Fitting a nanobody to a PepSY domain

The site on this PepSY domain-containing protein from Gammaproteobacteria poses a mixed chemical problem. Its strands set greasy leucine and valine side chains among positively charged lysine and arginine, so a binder must cover hydrocarbon while accommodating charge.

Target sequence: MKTLIKYLCIVFLLMVSRNIYAAPVNISQQQAASIAQQVNAGRVLGVKRKGDTYQVKILLGNGEVKIIQVDVSSGKIK

Starting nanobody: QVQLVESGGGLVQAGGSLRLSCTASGYTLSVDFEAWYRQAPGKERELVAAIFSDGGLIYADSVKGRFTISRDNTKNTVSLQMDSLKPEDTAVYYCNAYRDDPDDDDDESFWGQGTQVTVSS

In silico complex, binder last:
Amino acid sequence: MKTLIKYLCIVFLLMVSRNIYAAPVNISQQQAASIAQQVNAGRVLGVKRKGDTYQVKILLGNGEVKIIQVDVSSGKIK
Amino acid sequence: QVQLVESGGGLVQAGGSLRLSCTASGYTLSVDFEAWYRQAPGKERELVAAIFSDGGLIYADSVKGRFTISRDNTKNTVSLQMDSLKPEDTAVYYCNAYRDDPDDDDDESFWGQGTQVTVSS
């Protein structure tokens, strides 16, 4: 009984501690690529982070290579 | 120095076939994609087909089912098999290789001289 209660308390504390110190979650590079593709249909060539933006490089269907800037925190296209 | 040399263009009857080849020197398999573009007189250059480093393929809708892009890494060659050719396929065809520069935002894009394809009715 005492040992089981100890493990239950440890698991509970670990779960609570994770939630208390969670940093703001930025969007991922994969999410940024998906957001950019929703507005500009094409094949993603790569994603680079430049400060507070992701630079999503896309080969468009017309053959143009375009850079779409996506805000790291909000996911808004700039 | 990167050089792309195209071959295989020419005059062909409608319904015929041609195979374009592009041999590359001076770059590695780390390019992001290789492609064929075409430009007809009075029109903008358009993407025809692309082959990506991961094996992914893109075709323009106007050529799907008729054209096949392929790569031979042992010969460092990218080819475009063009079947069931139509007069609308008449254009200068350009080989292209594209590489994102890993150190900055500058891209590297390499172009061949172009090869004429003429499809007569």

All structures and outcomes here are computed predictions, untested by experiment. Numbering is sequential along each chain, not by an antibody scheme, and residues belong to the nanobody unless marked as the target's.

At the start, Phe33, Phe52 and Tyr98 cover a patch formed by target Leu45, Leu59 and Val65, ringed by salt bridges from CDR2 and CDR3. Each mutant is made from, and compared with, the best design so far.

Problem: What comes of asparagine in place of Asp32 and isoleucine in place of Pro102?

Solution: Predicted binding is about unchanged. Both original residues only graze the target. Asn32 in CDR1 hydrogen-bonds to the backbone of target Leu45, and the backbone of Ile102 in CDR3 to target Lys48, but these bonds bring no evident advantage, and neither substitution is kept.

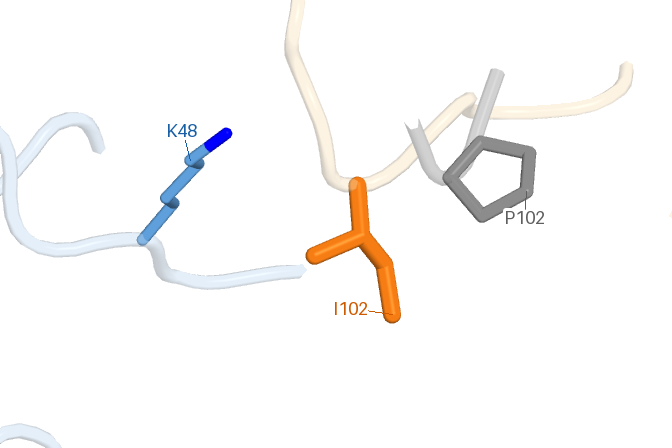
Isoleucine in place of Pro102 near target Lys48, with the old side chain gray, the new one orange and the target blue. Dashes in these pictures mark polar contacts in a single prediction; the text counts only contacts that most of the models share.

Problem: What about glutamate in place of Asp32 and glycine in place of Asp100?

Solution: The pair is computed to be neutral and is dropped. Glu32 rests against target Leu45, while Gly100 gives up salt bridges to target Lys48 and Lys57, and contacts from Leu47 and Asp101 also disappear. Those bridges may be worth little, or the new packing may compensate.

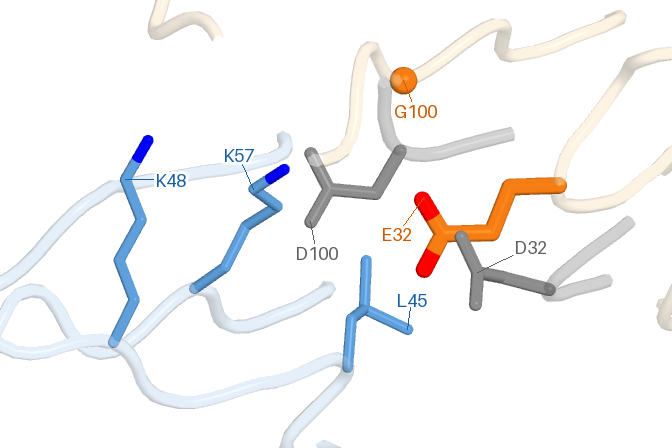
Glycine in place of Asp100 and glutamate in place of Asp32, with target Leu45, Lys48 and Lys57.

Problem: How does the complex respond to arginine in place of Tyr98 and valine in place of Asp105?

Solution: This mutant is predicted to destabilize it, and has no reliable pose. Tyr98 had covered target Leu45 and Val65, and Asp105 had paired with target Lys50. A positive charge on greasy surface and a lost salt bridge are both plausible costs.

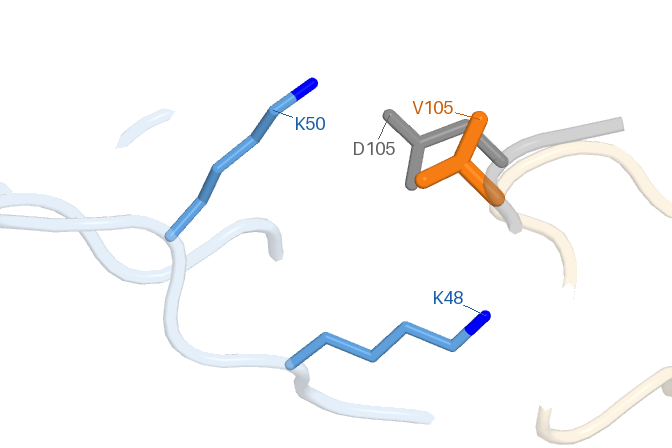
Valine in place of Asp105, laid onto the earlier pose, with target Lys48 and Lys50.

Problem: Suppose arginine in place of Tyr98 comes with phenylalanine in place of Pro102 and asparagine in place of Asp107?

Solution: The result is a predicted loss, with the binding geometry uncertain. Asparagine cannot preserve the salt bridge from Asp107 to target Lys57. Arg98, shared with the previous mutant, is also suspect, though never tested alone.

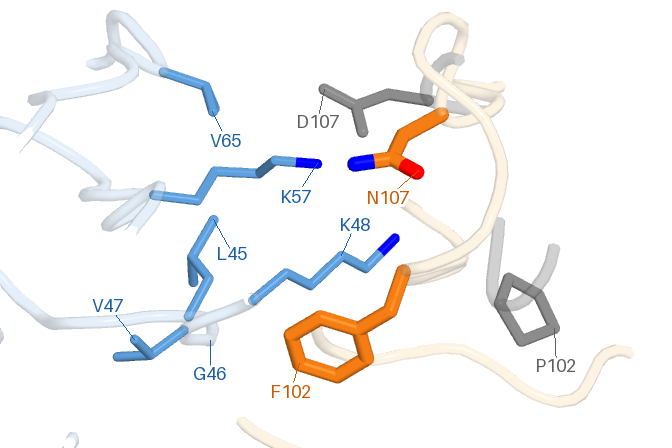
Phenylalanine in place of Pro102 and asparagine in place of Asp107, laid onto the earlier pose, with target residues including Lys48 and Lys57.

Problem: What follows from glutamate in place of both Phe52 and Gly56, with alanine in place of Asp100?

Solution: A weaker binder is expected, with no dependable placement on the target. Both CDR2 positions lie near target Arg43, which might welcome acids. But Phe52 also covered target Leu45 and Leu59, which glutamate probably does poorly.

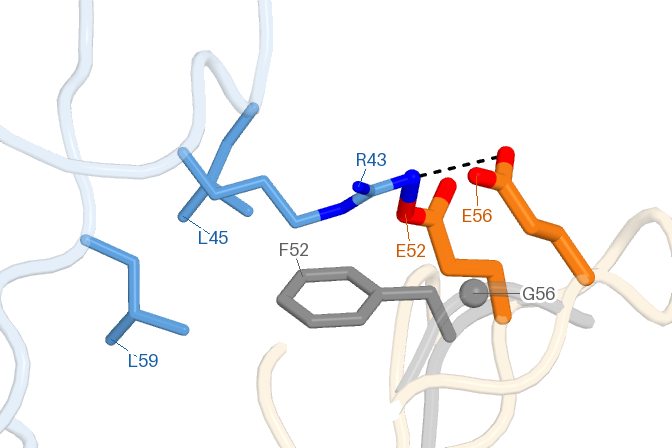
Glutamate in place of Phe52 and Gly56, with target Arg43, Leu45 and Leu59.

Problem: How does CDR3 fare with phenylalanine in place of Tyr98, tryptophan in place of Asp100 and histidine in place of Asp104?

Solution: No real change is predicted, so the starting design stays. Phe98 adds target Lys57 to the tyrosine's contacts, and Trp100 trades salt bridges for packing against target Gly46, Val47, Lys48 and Lys57. Asp101 loses its backbone hydrogen bond, and position 104 remains peripheral.

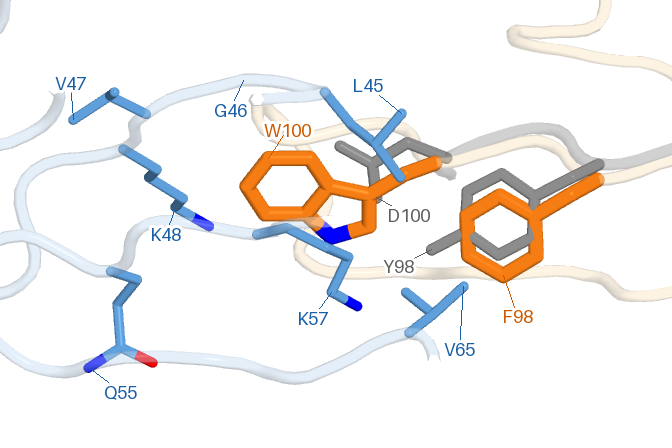
Tryptophan in place of Asp100 and phenylalanine in place of Tyr98, with target residues including Leu45, Lys48 and Lys57.

Problem: And methionine in place of Ile58, with phenylalanine in place of Tyr98 and tryptophan in place of Asp100?

Solution: These substitutions are predicted to stabilize the complex, and all are carried forward. The rings pack as in the previous mutant, plausibly using the hydrocarbon stems of the target's lysines. Ile58 in CDR2 touched only target Arg43, whereas flexible Met58 also reaches target Leu59, and Asp105 gains a bridge to target Lys48. Methionine may make the difference, but His104 is also absent this time.

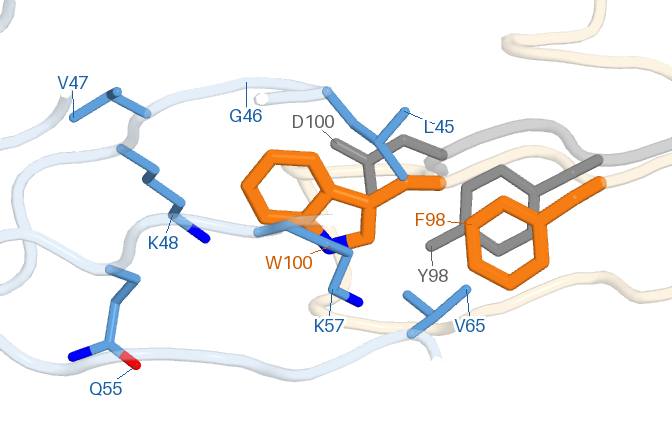
Tryptophan in place of Asp100 and phenylalanine in place of Tyr98, with target residues including Gly46, Val47, Lys57 and Val65.

Problem: What happens with tyrosine in place of Phe52, valine in place of Gly56 and tryptophan in place of Asp105?

Solution: A large loss is predicted, without a trustworthy pose. The substitutions add a hydroxyl near the target's leucines and bulk near its Arg43, and remove salt bridges to its Lys48 and Lys50. Any of these could be responsible.

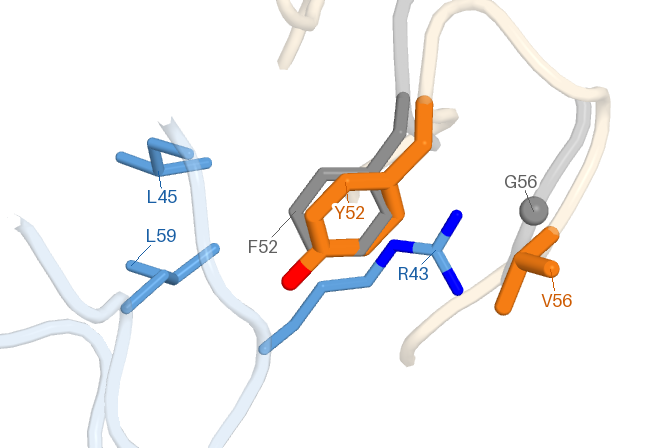
Tyrosine in place of Phe52 and valine in place of Gly56, with target Arg43, Leu45 and Leu59.

Problem: What is the effect of leucine in place of Phe33, glutamine in place of Phe52 and tryptophan in place of Gly56?

Solution: The combination is computed to be unfavorable, and its pose is unresolved. Both rings that covered target Leu45 and Leu59 are gone, and smaller or more polar side chains probably shield that patch less well.

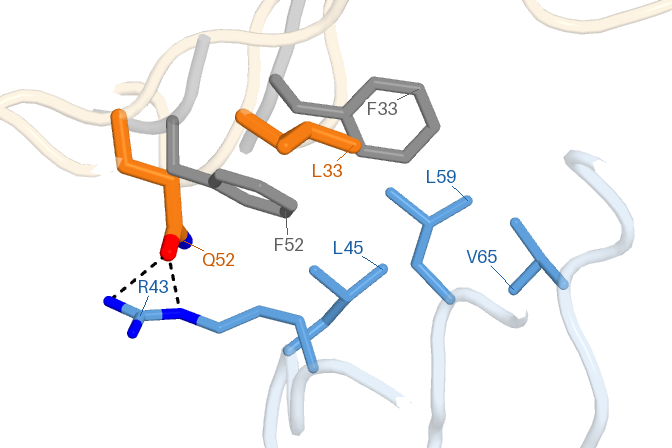
Glutamine in place of Phe52 and leucine in place of Phe33, with target Arg43, Leu45, Leu59 and Val65.

Problem: How does CDR2 take glycine in place of Ala50, histidine in place of Phe52 and serine in place of Met58?

Solution: This is expected to be a much weaker binder, with no convincing pose. All three original residues lay against or near target Leu59, so the mutant likely strips away much of its hydrophobic cover.

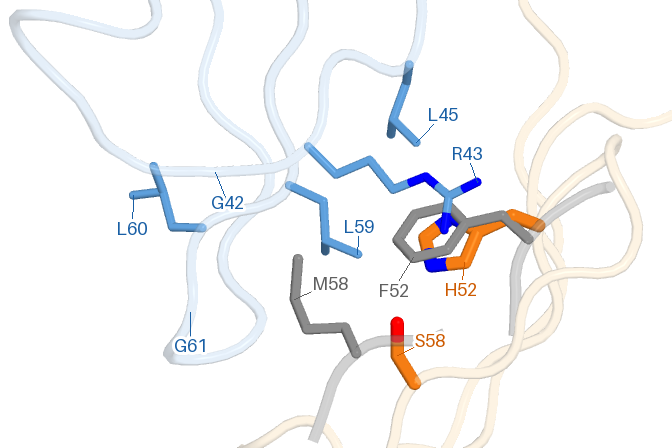
Histidine in place of Phe52 and serine in place of Met58, with target residues including Arg43, Leu45 and Leu59.

Problem: What about proline in place of Phe52 and tyrosine in place of Phe98?

Solution: The pair is predicted to destabilize the complex. Pro52 retains target Leu45 but loses target Arg43 and Leu59, while Tyr98 holds only target Val65 and Trp100 shifts toward target Gln55. Tyrosine packed more widely in the starting design, so proline seems the likelier cause.

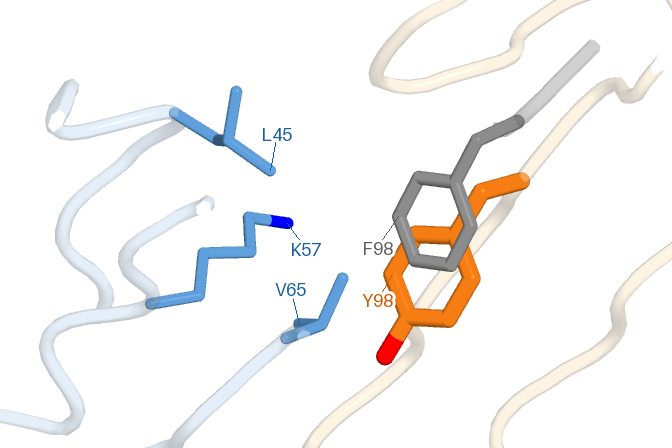
Tyrosine in place of Phe98, with target Leu45, Lys57 and Val65.

Problem: What comes of aspartate in place of Ser30, asparagine in place of Asp32 and isoleucine in place of Pro102?

Solution: Computed binding stays level, and nothing is kept. Position 30 remains off the target, position 32 only brushes target Leu45, and Ile102 preserves a backbone hydrogen bond to target Lys48 that proline now makes too.

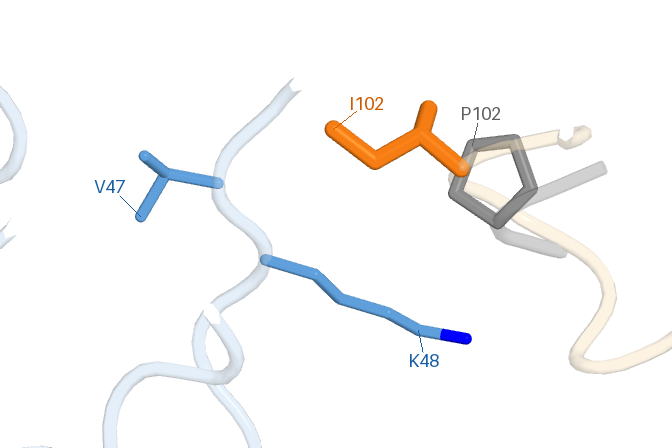
Isoleucine in place of Pro102, with target Val47 and Lys48.

Problem: What about threonine in place of Leu57, isoleucine in place of Pro102 and arginine in place of Asp106?

Solution: A large gain is predicted, and this becomes the best design so far. Ile102 packs against target Lys48, where proline made a backbone bond, and Asp105 loses its bridge to that lysine. Neither Thr57 nor Arg106 touches the target steadily, and earlier Ile102 mutants were neutral, so the contacts do not explain the gain's size.

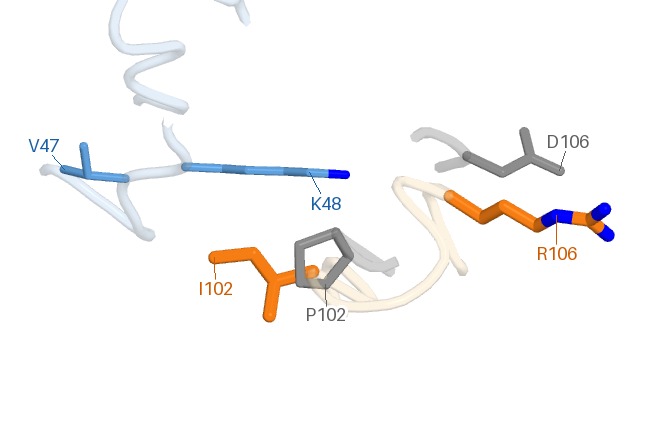
Isoleucine in place of Pro102 and arginine in place of Asp106, with target Val47 and Lys48.

Problem: How do glutamate in place of Asp103 and asparagine in place of Asp104 fare?

Solution: They are computed to be favorable, and both are retained. Position 103 only skims target Lys48 before and after, and position 104 makes no lasting contact. Any benefit is presumably indirect, perhaps less repulsion within this acidic loop.

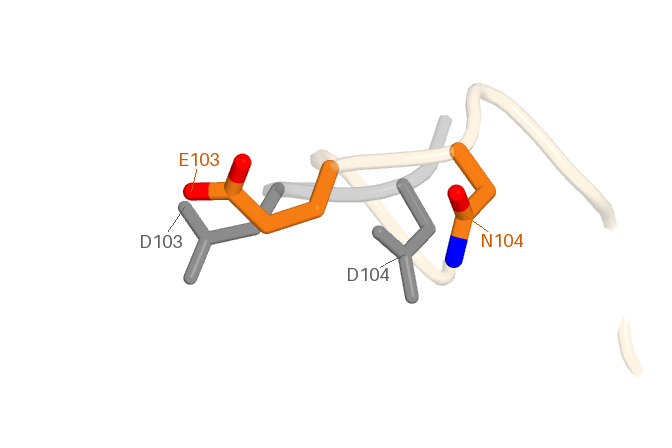
Glutamate in place of Asp103 and asparagine in place of Asp104, with no target residue close enough to draw.

Problem: What follows from tyrosine in place of Asp32 and isoleucine in place of Met58?

Solution: The mutant is predicted to destabilize the complex greatly. Tyr32, like aspartate, hardly meets target Leu45. Ile58 only grazes target Leu59, where methionine packed, and Trp100 loses target Val47. Methionine's reach may matter, although the two substitutions are not separated.

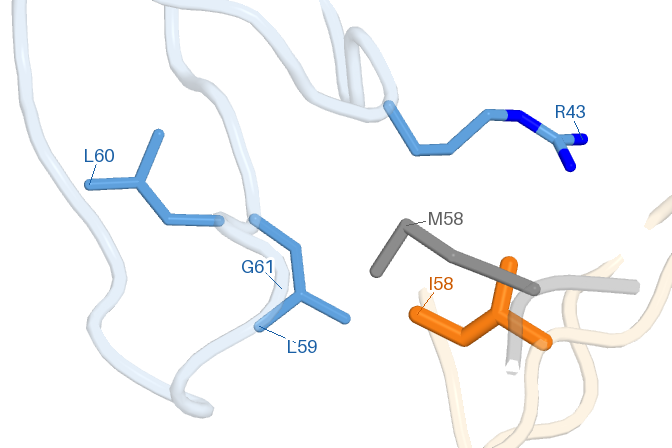
Isoleucine in place of Met58, with target Arg43, Leu59, Leu60 and Gly61.

Problem: What happens with tryptophan in place of Phe33, arginine in place of Met58 and aspartate in place of Glu103?

Solution: A far weaker binder is expected, and its pose is doubtful. Tryptophan may be too large for the spot Phe33 fills against target Leu45, Leu59 and Val65, while Arg58 would bring positive charge near target Leu59 and Arg43.

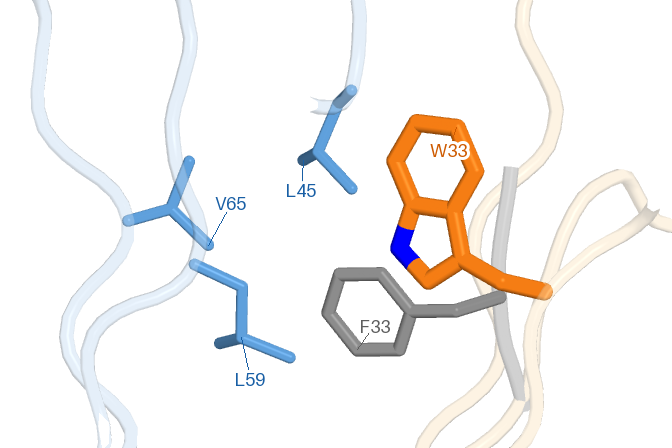
Tryptophan in place of Phe33, laid onto the earlier pose, with target Leu45, Leu59 and Val65.

Problem: What about glutamate in place of both Asp32 and Asp54, with aspartate in place of Ile102?

Solution: The outcome is a large predicted loss. Glu32 stays marginal, Glu54 keeps the salt bridge to target Arg43, and Asp105 gains one to target Lys50. Asp102 retains the backbone bond to target Lys48 but loses isoleucine's packing, suggesting that hydrocarbon serves better here than opposite charge.

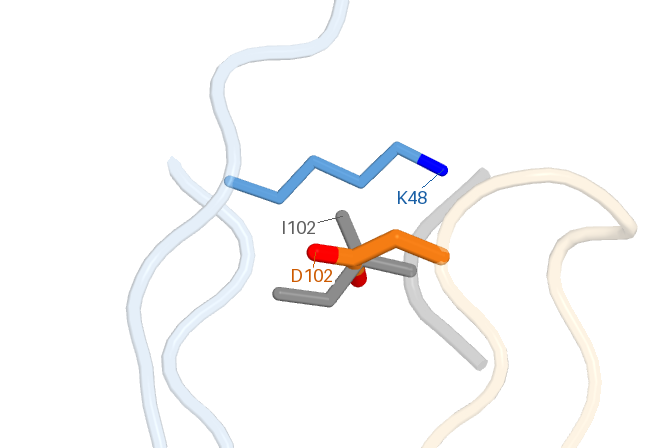
Aspartate in place of Ile102, with target Lys48.

Problem: What is the effect of phenylalanine in place of both Met58 and Ile102, with glutamine in place of Asp107?

Solution: The set is computed to be strongly unfavorable. Phe58 leaves target Leu59 and only brushes target Gly61. Phe102 packs on target Lys48 without the backbone bond, and Gln107 forfeits the salt bridge to target Lys57. Each loss could contribute.

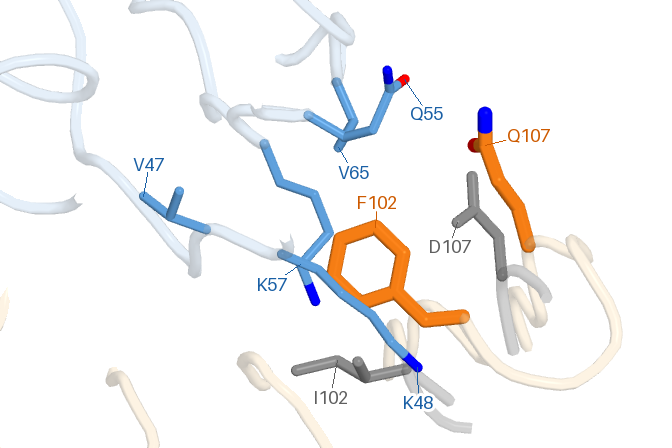
Phenylalanine in place of Ile102 and glutamine in place of Asp107, with target residues including Lys48, Lys57 and Val65.

Problem: How do tyrosine in place of Ile102 and asparagine in place of Asp107 fare?

Solution: Predicted binding is much weaker. Tyr102 keeps both the packing and the backbone bond at target Lys48, and Asp105 gains bridges to target Lys48 and Lys50. Asn107, however, offers target Lys57 a hydrogen bond instead of a salt bridge, making the missing charge the leading suspect.

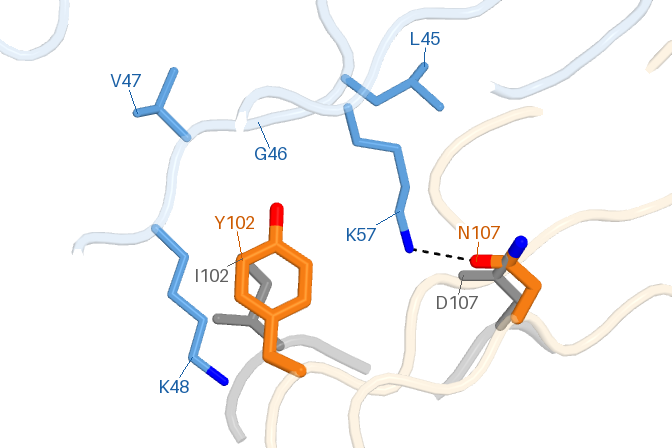
Tyrosine in place of Ile102 and asparagine in place of Asp107, with target residues including Lys48 and Lys57.

The best design overall carries Thr57, Met58, Phe98, Trp100, Ile102, Glu103, Asn104 and Arg106. It is expected to be a much stronger binder than the start, and its interface is modelled with confidence.

Final nanobody: QVQLVESGGGLVQAGGSLRLSCTASGYTLSVDFEAWYRQAPGKERELVAAIFSDGGTMYADSVKGRFTISRDNTKNTVSLQMDSLKPEDTAVYYCNAFRWDIENDRDESFWGQGTQVTVSS

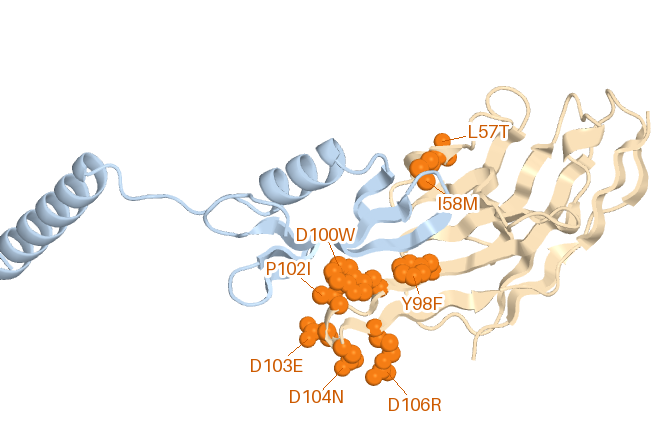
The final complex, target pale blue and nanobody pale orange, with side chains that differ from the start as orange spheres.

For this target, the predictions favor a hydrophobic center: phenylalanines at 33, 52 and 98 over target Leu45, Leu59 and Val65, with flexible Met58 reaching target Leu59. Beside it, they favor Trp100 and Ile102 lying along target Lys48, the tryptophan also covering target Gly46, Val47 and Lys57. Asp54 and Asp107 supply salt bridges to target Arg43 and Lys57, while framework Tyr37 and Leu47 rest on target Gly63, the tyrosine bonding to its backbone.

Because substitutions came in groups, single positions are judged by inference. Still, the predictions argue against replacing Phe52, resizing Phe33, putting charged side chains on the greasy patch, neutralizing Asp107, or choosing an acid at 102 merely because a target lysine is near.